Tuning a nanobody against a plasmid stabilization protein

The target, a plasmid stabilization protein from Verrucomicrobiota: MKPHGFHREALEEYARAAEDYAKISPELGGRFYDEIERLIGDVCRAPVLYRRICGPVRRHFSTVFPFAILYEDRPDHVRIVAVMPMHRDPDYWSRRTA

The starting binder, a 123-residue nanobody: EVQLLESGGGEVQPGGSLRLSCAASGFKLMLYGMSWYRQAPGKQREWVSTINLFGITNYAESVKGRFTISRDNAKNTLYLQMSSLRAEDTAVYYCATESTGIRIDGIDPSDYWGQGTLVTVKP

The target site centres on a helix bearing nonpolar Leu11, Tyr14 and Ala15 among charged Arg8, Glu12, Arg16 and Glu19. Nearby lie helical Tyr33 and the strand residues Phe6 and Arg79. The binder's CDR1 and CDR2 loops face the helix, while CDR3 reaches its start and the strands. Numbering is sequential along each chain and follows no antibody scheme. All structures and outcomes here are computed, and none has been measured in an experiment.

The first variant is p.Phe54Ser/p.Ile102Leu. In the binder, Phe54 of CDR2 rests against target Tyr14, Ala15 and Tyr33, and Ile102 of CDR3 against target Phe6. The pair is expected to lower affinity for the target. No reliable bound structure emerges. Small, polar serine may leave the aromatic patch uncovered, though the reshaped side chain at 102 could also matter.

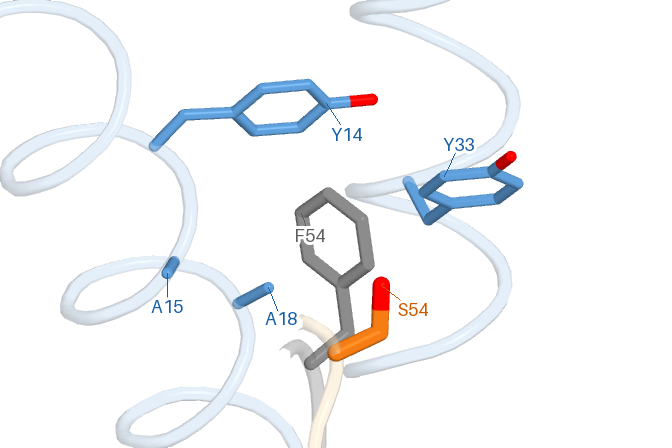
Here p.Phe54Ser is overlaid on the earlier pose near target Tyr14, Ala15 and Tyr33, with the old side chain gray, the new one orange and target residues blue. Throughout, dashed lines are the polar contacts of just the one model drawn; only those that persist from model to model count as bonds in the text.

Again from the start, p.Phe54Leu/p.Asp105Ile changes the same ring and a CDR3 aspartate, which forms a salt bridge with target Arg79, touches His7 and shares a backbone hydrogen bond with Phe6. Under these mutations, the interface is predicted to become weaker. The binder's placement is uncertain, but isoleucine cannot pair with arginine's charge, and leucine probably covers less surface than phenylalanine.

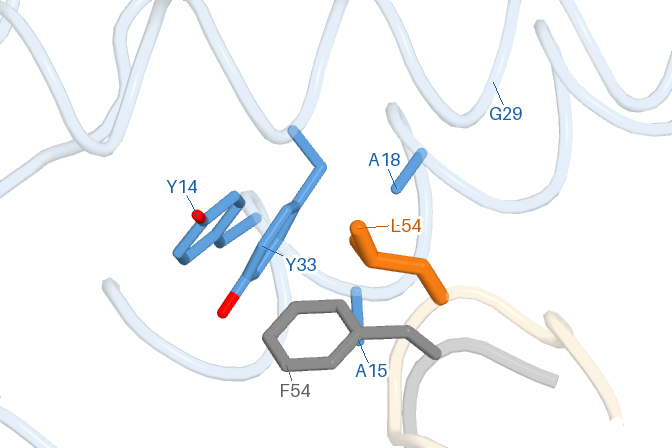
Binder p.Phe54Leu is shown with target Tyr14, Ala15 and Tyr33.

In p.Leu53Arg/p.Arg103Thr, the binder's original CDR2 leucine contacts target Leu11. Its CDR3 arginine touches target Gly5 and His77, pairs with Asp76 and bonds to Phe6 through the backbone. Predicted binding goes down. There is no dependable pose to inspect, but putting a charge beside Leu11 and removing a salt bridge are both plausible costs.

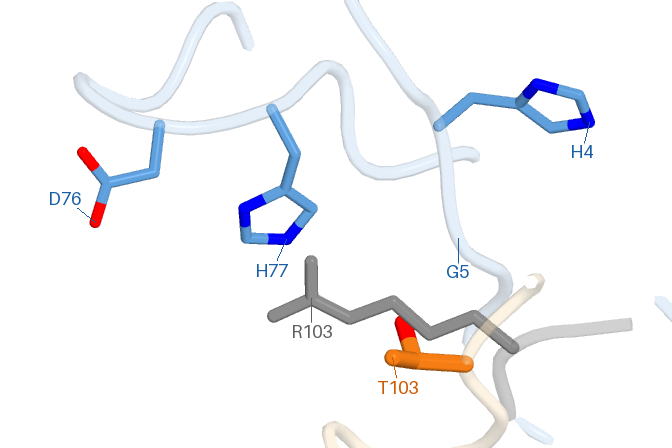
Binder p.Arg103Thr appears with target Gly5, Asp76 and His77.

With p.Leu53Lys/p.Phe54Tyr, the binder changes the neighbours that cover target Leu11 and the Tyr14, Ala15 and Tyr33 patch. The modelled interaction loses strength against the running best, still the starting design. Its geometry is unresolved, though an added charge and hydroxyl may both be awkward to bury here.

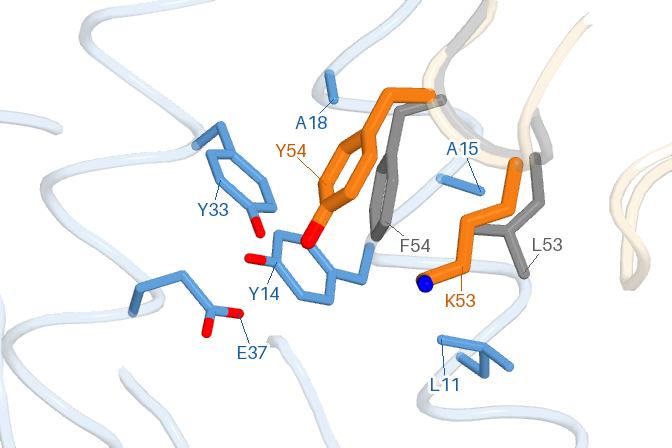
Binder p.Leu53Lys/p.Phe54Tyr is overlaid on the earlier pose near target Leu11, Tyr14 and Tyr33.

The variant p.Phe54Met/p.Ile102Trp alters the binder's contacts with that same patch and with target Phe6. Judged against the running best, it confers diminished predicted binding, with no trustworthy pose. Flexible methionine may be a poor substitute for a flat ring, or tryptophan may crowd Phe6.

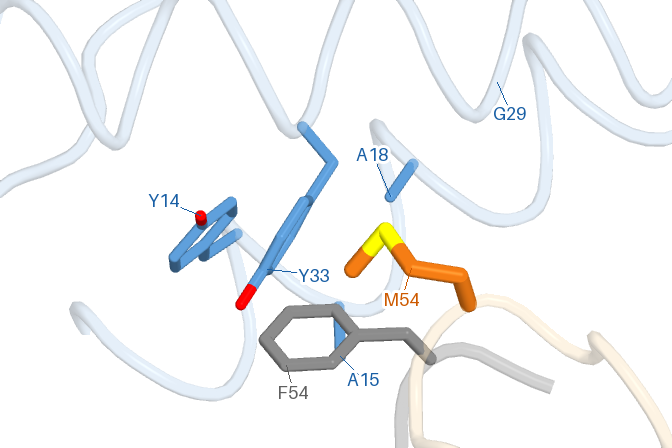
Binder p.Phe54Met is drawn beside target Tyr14, Ala15 and Tyr33.

In CDR3, p.Ile104Val/p.Asp105Glu shortens the side chain lying on target Arg8 and Leu11 and lengthens the acid paired with Arg79. This is expected to raise affinity, and the variant becomes the running best. Binder Val104 keeps both contacts, while Glu105 retains the salt bridge and the backbone bond to target Phe6. The longer acid may reach Arg79 more comfortably, but such similar contacts do not explain the gain or show which mutation supplies it.

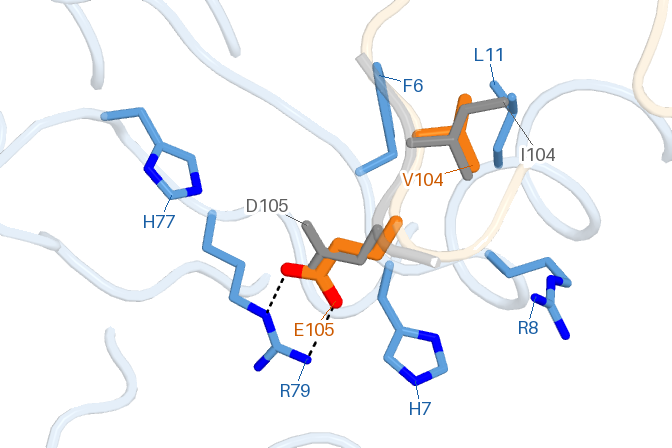
Binder p.Ile104Val/p.Asp105Glu is shown with target Phe6, Arg8, Leu11 and Arg79.

Next, p.Gly106Trp/p.Ile107Asp changes two CDR3 residues that meet target Arg8, glycine through a backbone hydrogen bond and isoleucine through packing. Under this pair, the computed interface becomes weaker. Binder Trp106 lies on target Arg8 and Leu11, but Val104 loses both, Asp107 finds no steady partner and Glu105 loses its backbone bond to target Phe6. The bulky ring seems to gain its contacts at its neighbours' expense.

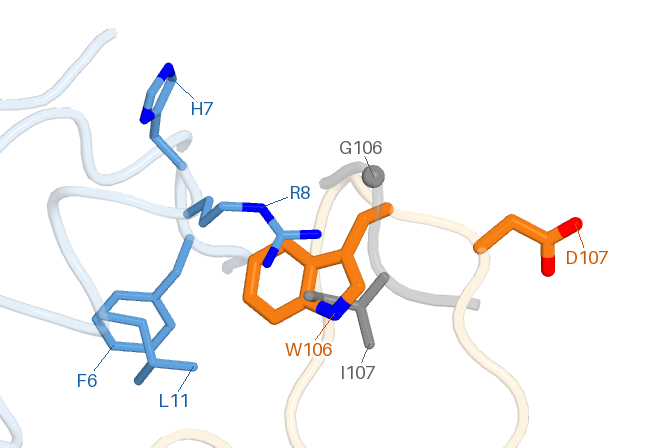
Binder p.Gly106Trp/p.Ile107Asp appears with target Phe6, Arg8 and Leu11.

The single mutation p.Leu53Asn puts a polar amide where the binder's leucine meets target Leu11. Predicted binding goes up, and the mutation is carried forward. Asn53 only grazes target Leu11 and Ala15, but binder Phe54 now reaches Leu11, Ile56 reaches Tyr33 and Met30 reaches Ala15. Some packing by binder Lys28, Leu31 and Ile102 is lost. The smaller residue may let CDR2 settle more snugly on the target.

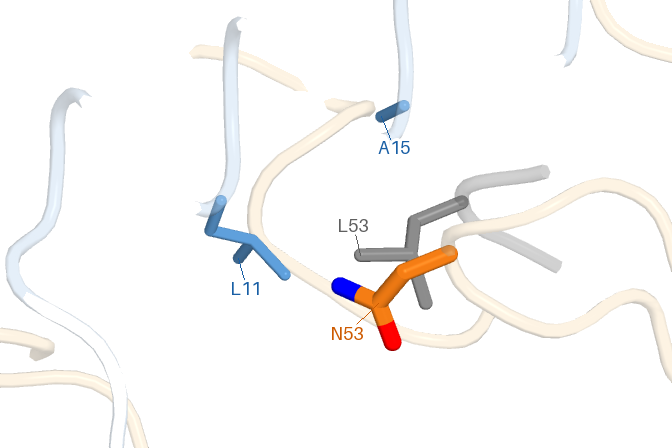
Binder p.Leu53Asn is drawn with target Leu11 and Ala15.

On that background, p.Val104Phe enlarges the binder residue nestled against target Arg8 and Leu11. The predicted interaction loses a great deal of strength against the running best. No convincing pose results. Since isoleucine and valine both fit here, the ring is probably too bulky.

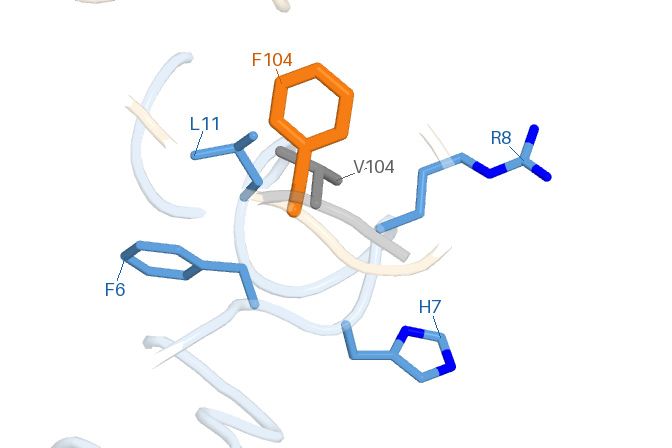
Binder p.Val104Phe is shown near target Phe6, Arg8 and Leu11.

The pair p.Ile56Leu/p.Glu105His changes the binder's CDR2 contact with target Tyr33 and the acid that touches Phe6 and His7 and pairs with Arg79. Judged against the running best, it confers greatly diminished binding in the model. The new contacts cannot be read reliably. Mostly neutral histidine would forfeit the salt bridge, although altered branching at 56 may contribute.

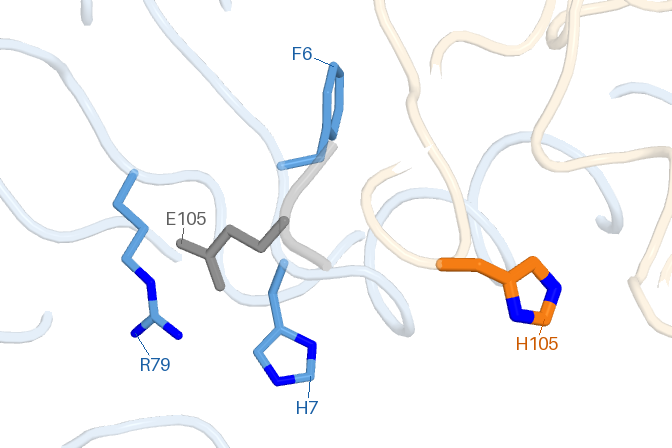
Binder p.Glu105His is overlaid on the earlier pose beside target Phe6, His7 and Arg79.

With p.Phe54Ile/p.Glu105Tyr, the binder replaces that acid along with the ring now spanning target Leu11, Tyr14, Ala15 and Tyr33. This is expected to lower affinity sharply. The complex has no well-defined arrangement, perhaps because aromatic packing in CDR2 and charge pairing in CDR3 are removed together.

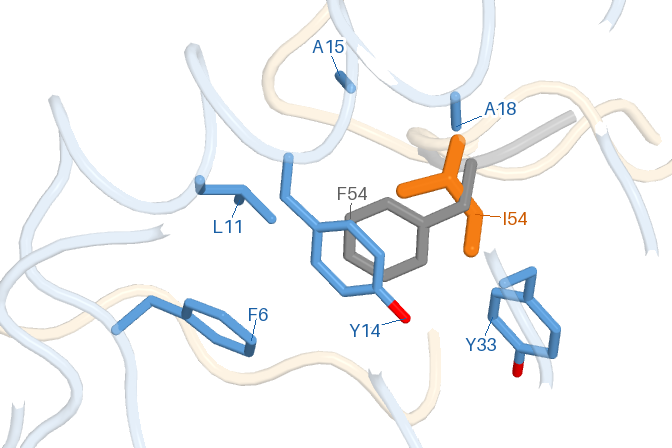
Binder p.Phe54Ile appears among target Leu11, Tyr14, Ala15 and Tyr33.

The variant p.Phe54Trp/p.Arg103Ile enlarges the same ring and replaces a binder arginine whose contact is now just its backbone bond to target Phe6. Under these mutations, the predicted interface becomes much weaker. Ile103 keeps that bond and touches target Gly5. Trp54 holds target Tyr14 and Tyr33 but trades Leu11 and Ala15 for Ala18, while binder Ile56 leaves Tyr33. The larger ring may unseat CDR2, though its effect is not isolated.

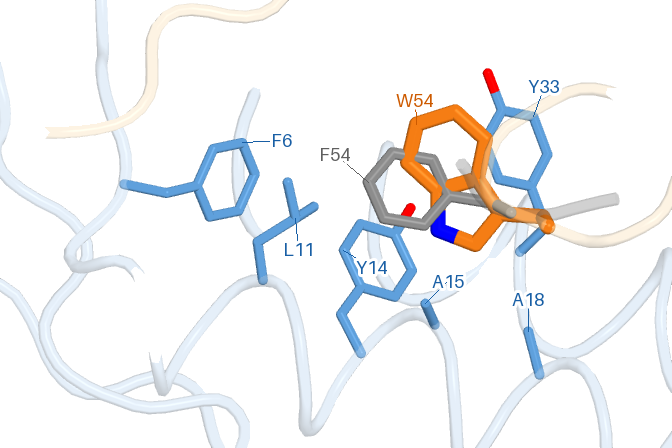
Binder p.Phe54Trp is drawn with target Leu11, Tyr14, Ala18 and Tyr33.

In p.Phe54Tyr/p.Val104Gly, the binder's ring on the aromatic patch gains a hydroxyl, and its side chain on target Arg8 and Leu11 is removed. Computed binding goes down steeply, with no clear pose. Glycine probably leaves a gap and loosens CDR3, and the hydroxyl may again be hard to accommodate.

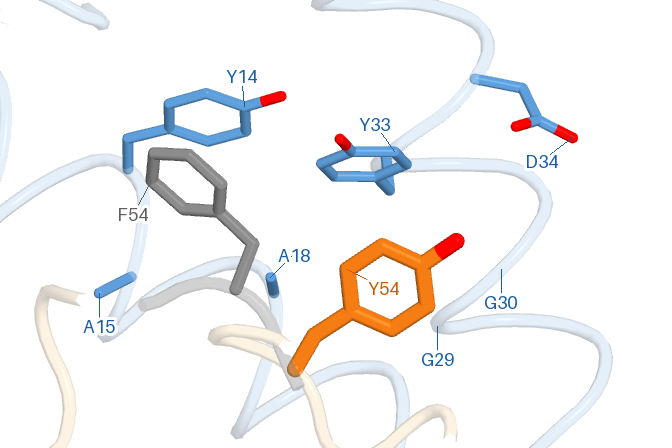
Binder p.Phe54Tyr is shown near target Tyr14, Ala15 and Tyr33.

The pair p.Met30Phe/p.Asn53Leu replaces a CDR1 methionine lying across target Glu12, Ala15 and Arg16, and returns the binder's lightly engaged Asn53 to leucine. The modelled interaction loses much of its strength against the running best. Phe30 misses target Arg16. Leu53 regains Leu11, while binder Phe54 loses it and Ile56 loses Tyr33. This reversal supports the idea that leucine hinders its neighbours, though Phe30 may share the cost.

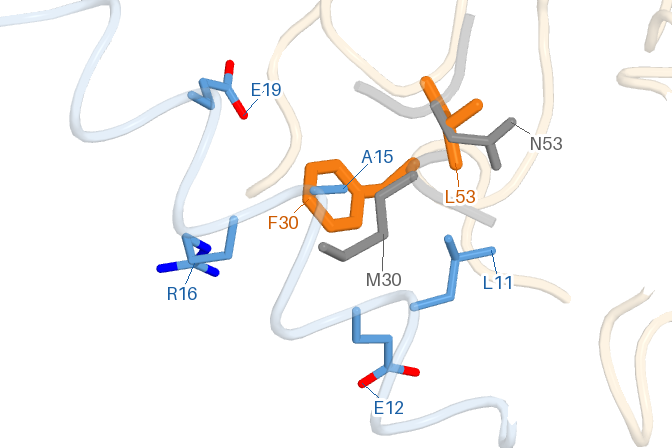
Binder p.Met30Phe/p.Asn53Leu appears with target Leu11, Glu12, Ala15 and Arg16.

In p.Gly55Trp/p.Ile107Val, a CDR2 glycine with no lasting target contact gains a large ring, and the CDR3 isoleucine on target Arg8 is trimmed. Judged against the running best, the pair confers improved predicted binding, and both mutations are kept. Trp55 lies against target Glu19 and Ala22, while Val107 only brushes Arg8 and binder Met30 slips off Ala15. Covering more of the helix plausibly outweighs these losses, but neither mutation is tried alone.

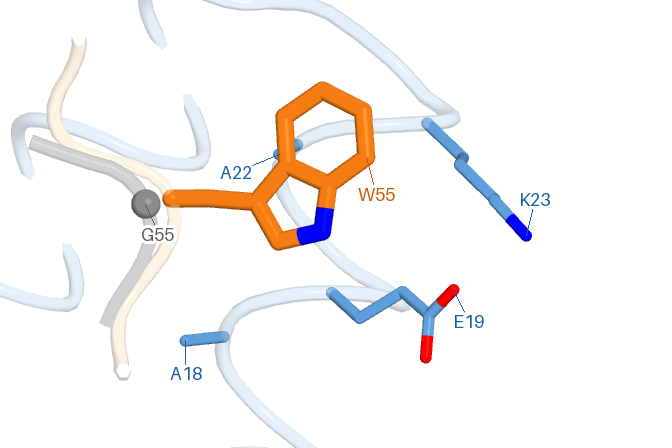
Binder p.Gly55Trp is drawn beside target Ala18, Glu19, Ala22 and Lys23.

From there, p.Met30Asp/p.Phe54Arg puts charges at the binder positions touching target Glu12 and Arg16 and the patch from Leu11 to Tyr33. This is expected to lower affinity greatly. No pose can be assigned with confidence. Aspartate may be repelled by Glu12, and arginine probably suits the largely nonpolar patch poorly.

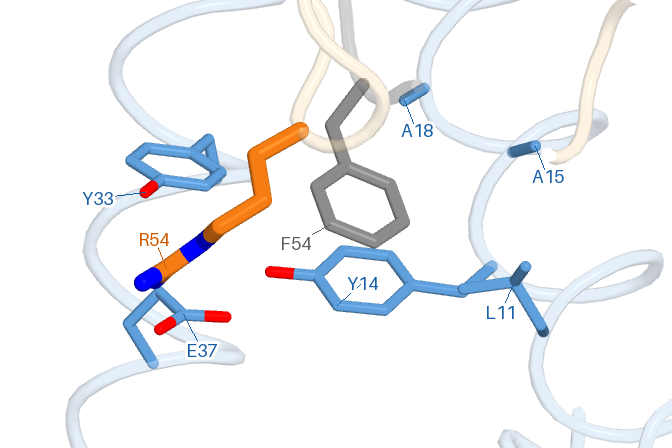
Binder p.Phe54Arg is overlaid on the earlier pose near target Leu11, Tyr14 and Tyr33.

The best design overall carries p.Leu53Asn/p.Gly55Trp/p.Ile104Val/p.Asp105Glu/p.Ile107Val. It is predicted to bind far better than the start, with moderate confidence in the modelled interface.

Its sequence: EVQLLESGGGEVQPGGSLRLSCAASGFKLMLYGMSWYRQAPGKQREWVSTINNFWITNYAESVKGRFTISRDNAKNTLYLQMSSLRAEDTAVYYCATESTGIRVEGVDPSDYWGQGTLVTVKP

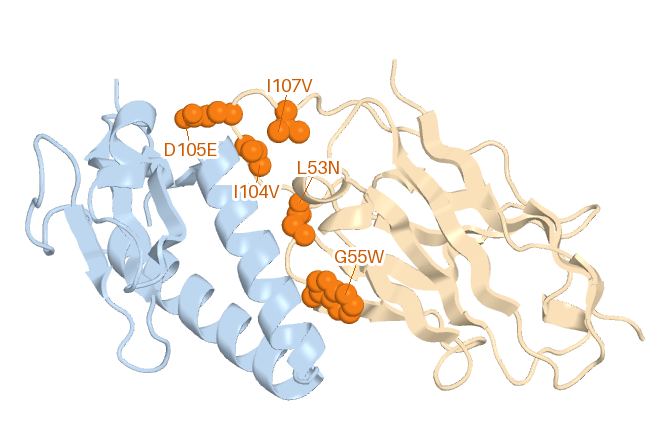
The final complex shows the target in pale blue and the binder in pale orange, with side chains that differ from the start as orange spheres.

Along the target's helix, the predictions favor a binder with phenylalanine at 54, covering Leu11, Tyr14, Ala15 and Tyr33. Every variant replacing it fares worse, although each also carries a second mutation. Around it they favor asparagine over leucine at 53, tryptophan at 55 reaching target Glu19 and Ala22, and isoleucine at 56 on Tyr33. Binder Lys28, Met30 and Leu31 meet target Glu12, and framework Asn73 hydrogen-bonds to Glu19.

In CDR3, the predictions favor a compact, branched side chain at 104, an acid at 105 for target Arg79, and backbone hydrogen bonds from 103 and 105 to target Phe6. The clearest thing to avoid is a bulky ring at 104. The paired mutations also argue against positive charge at 53 or 54, losing the acid at 105, and bulk at 106 that displaces existing contacts.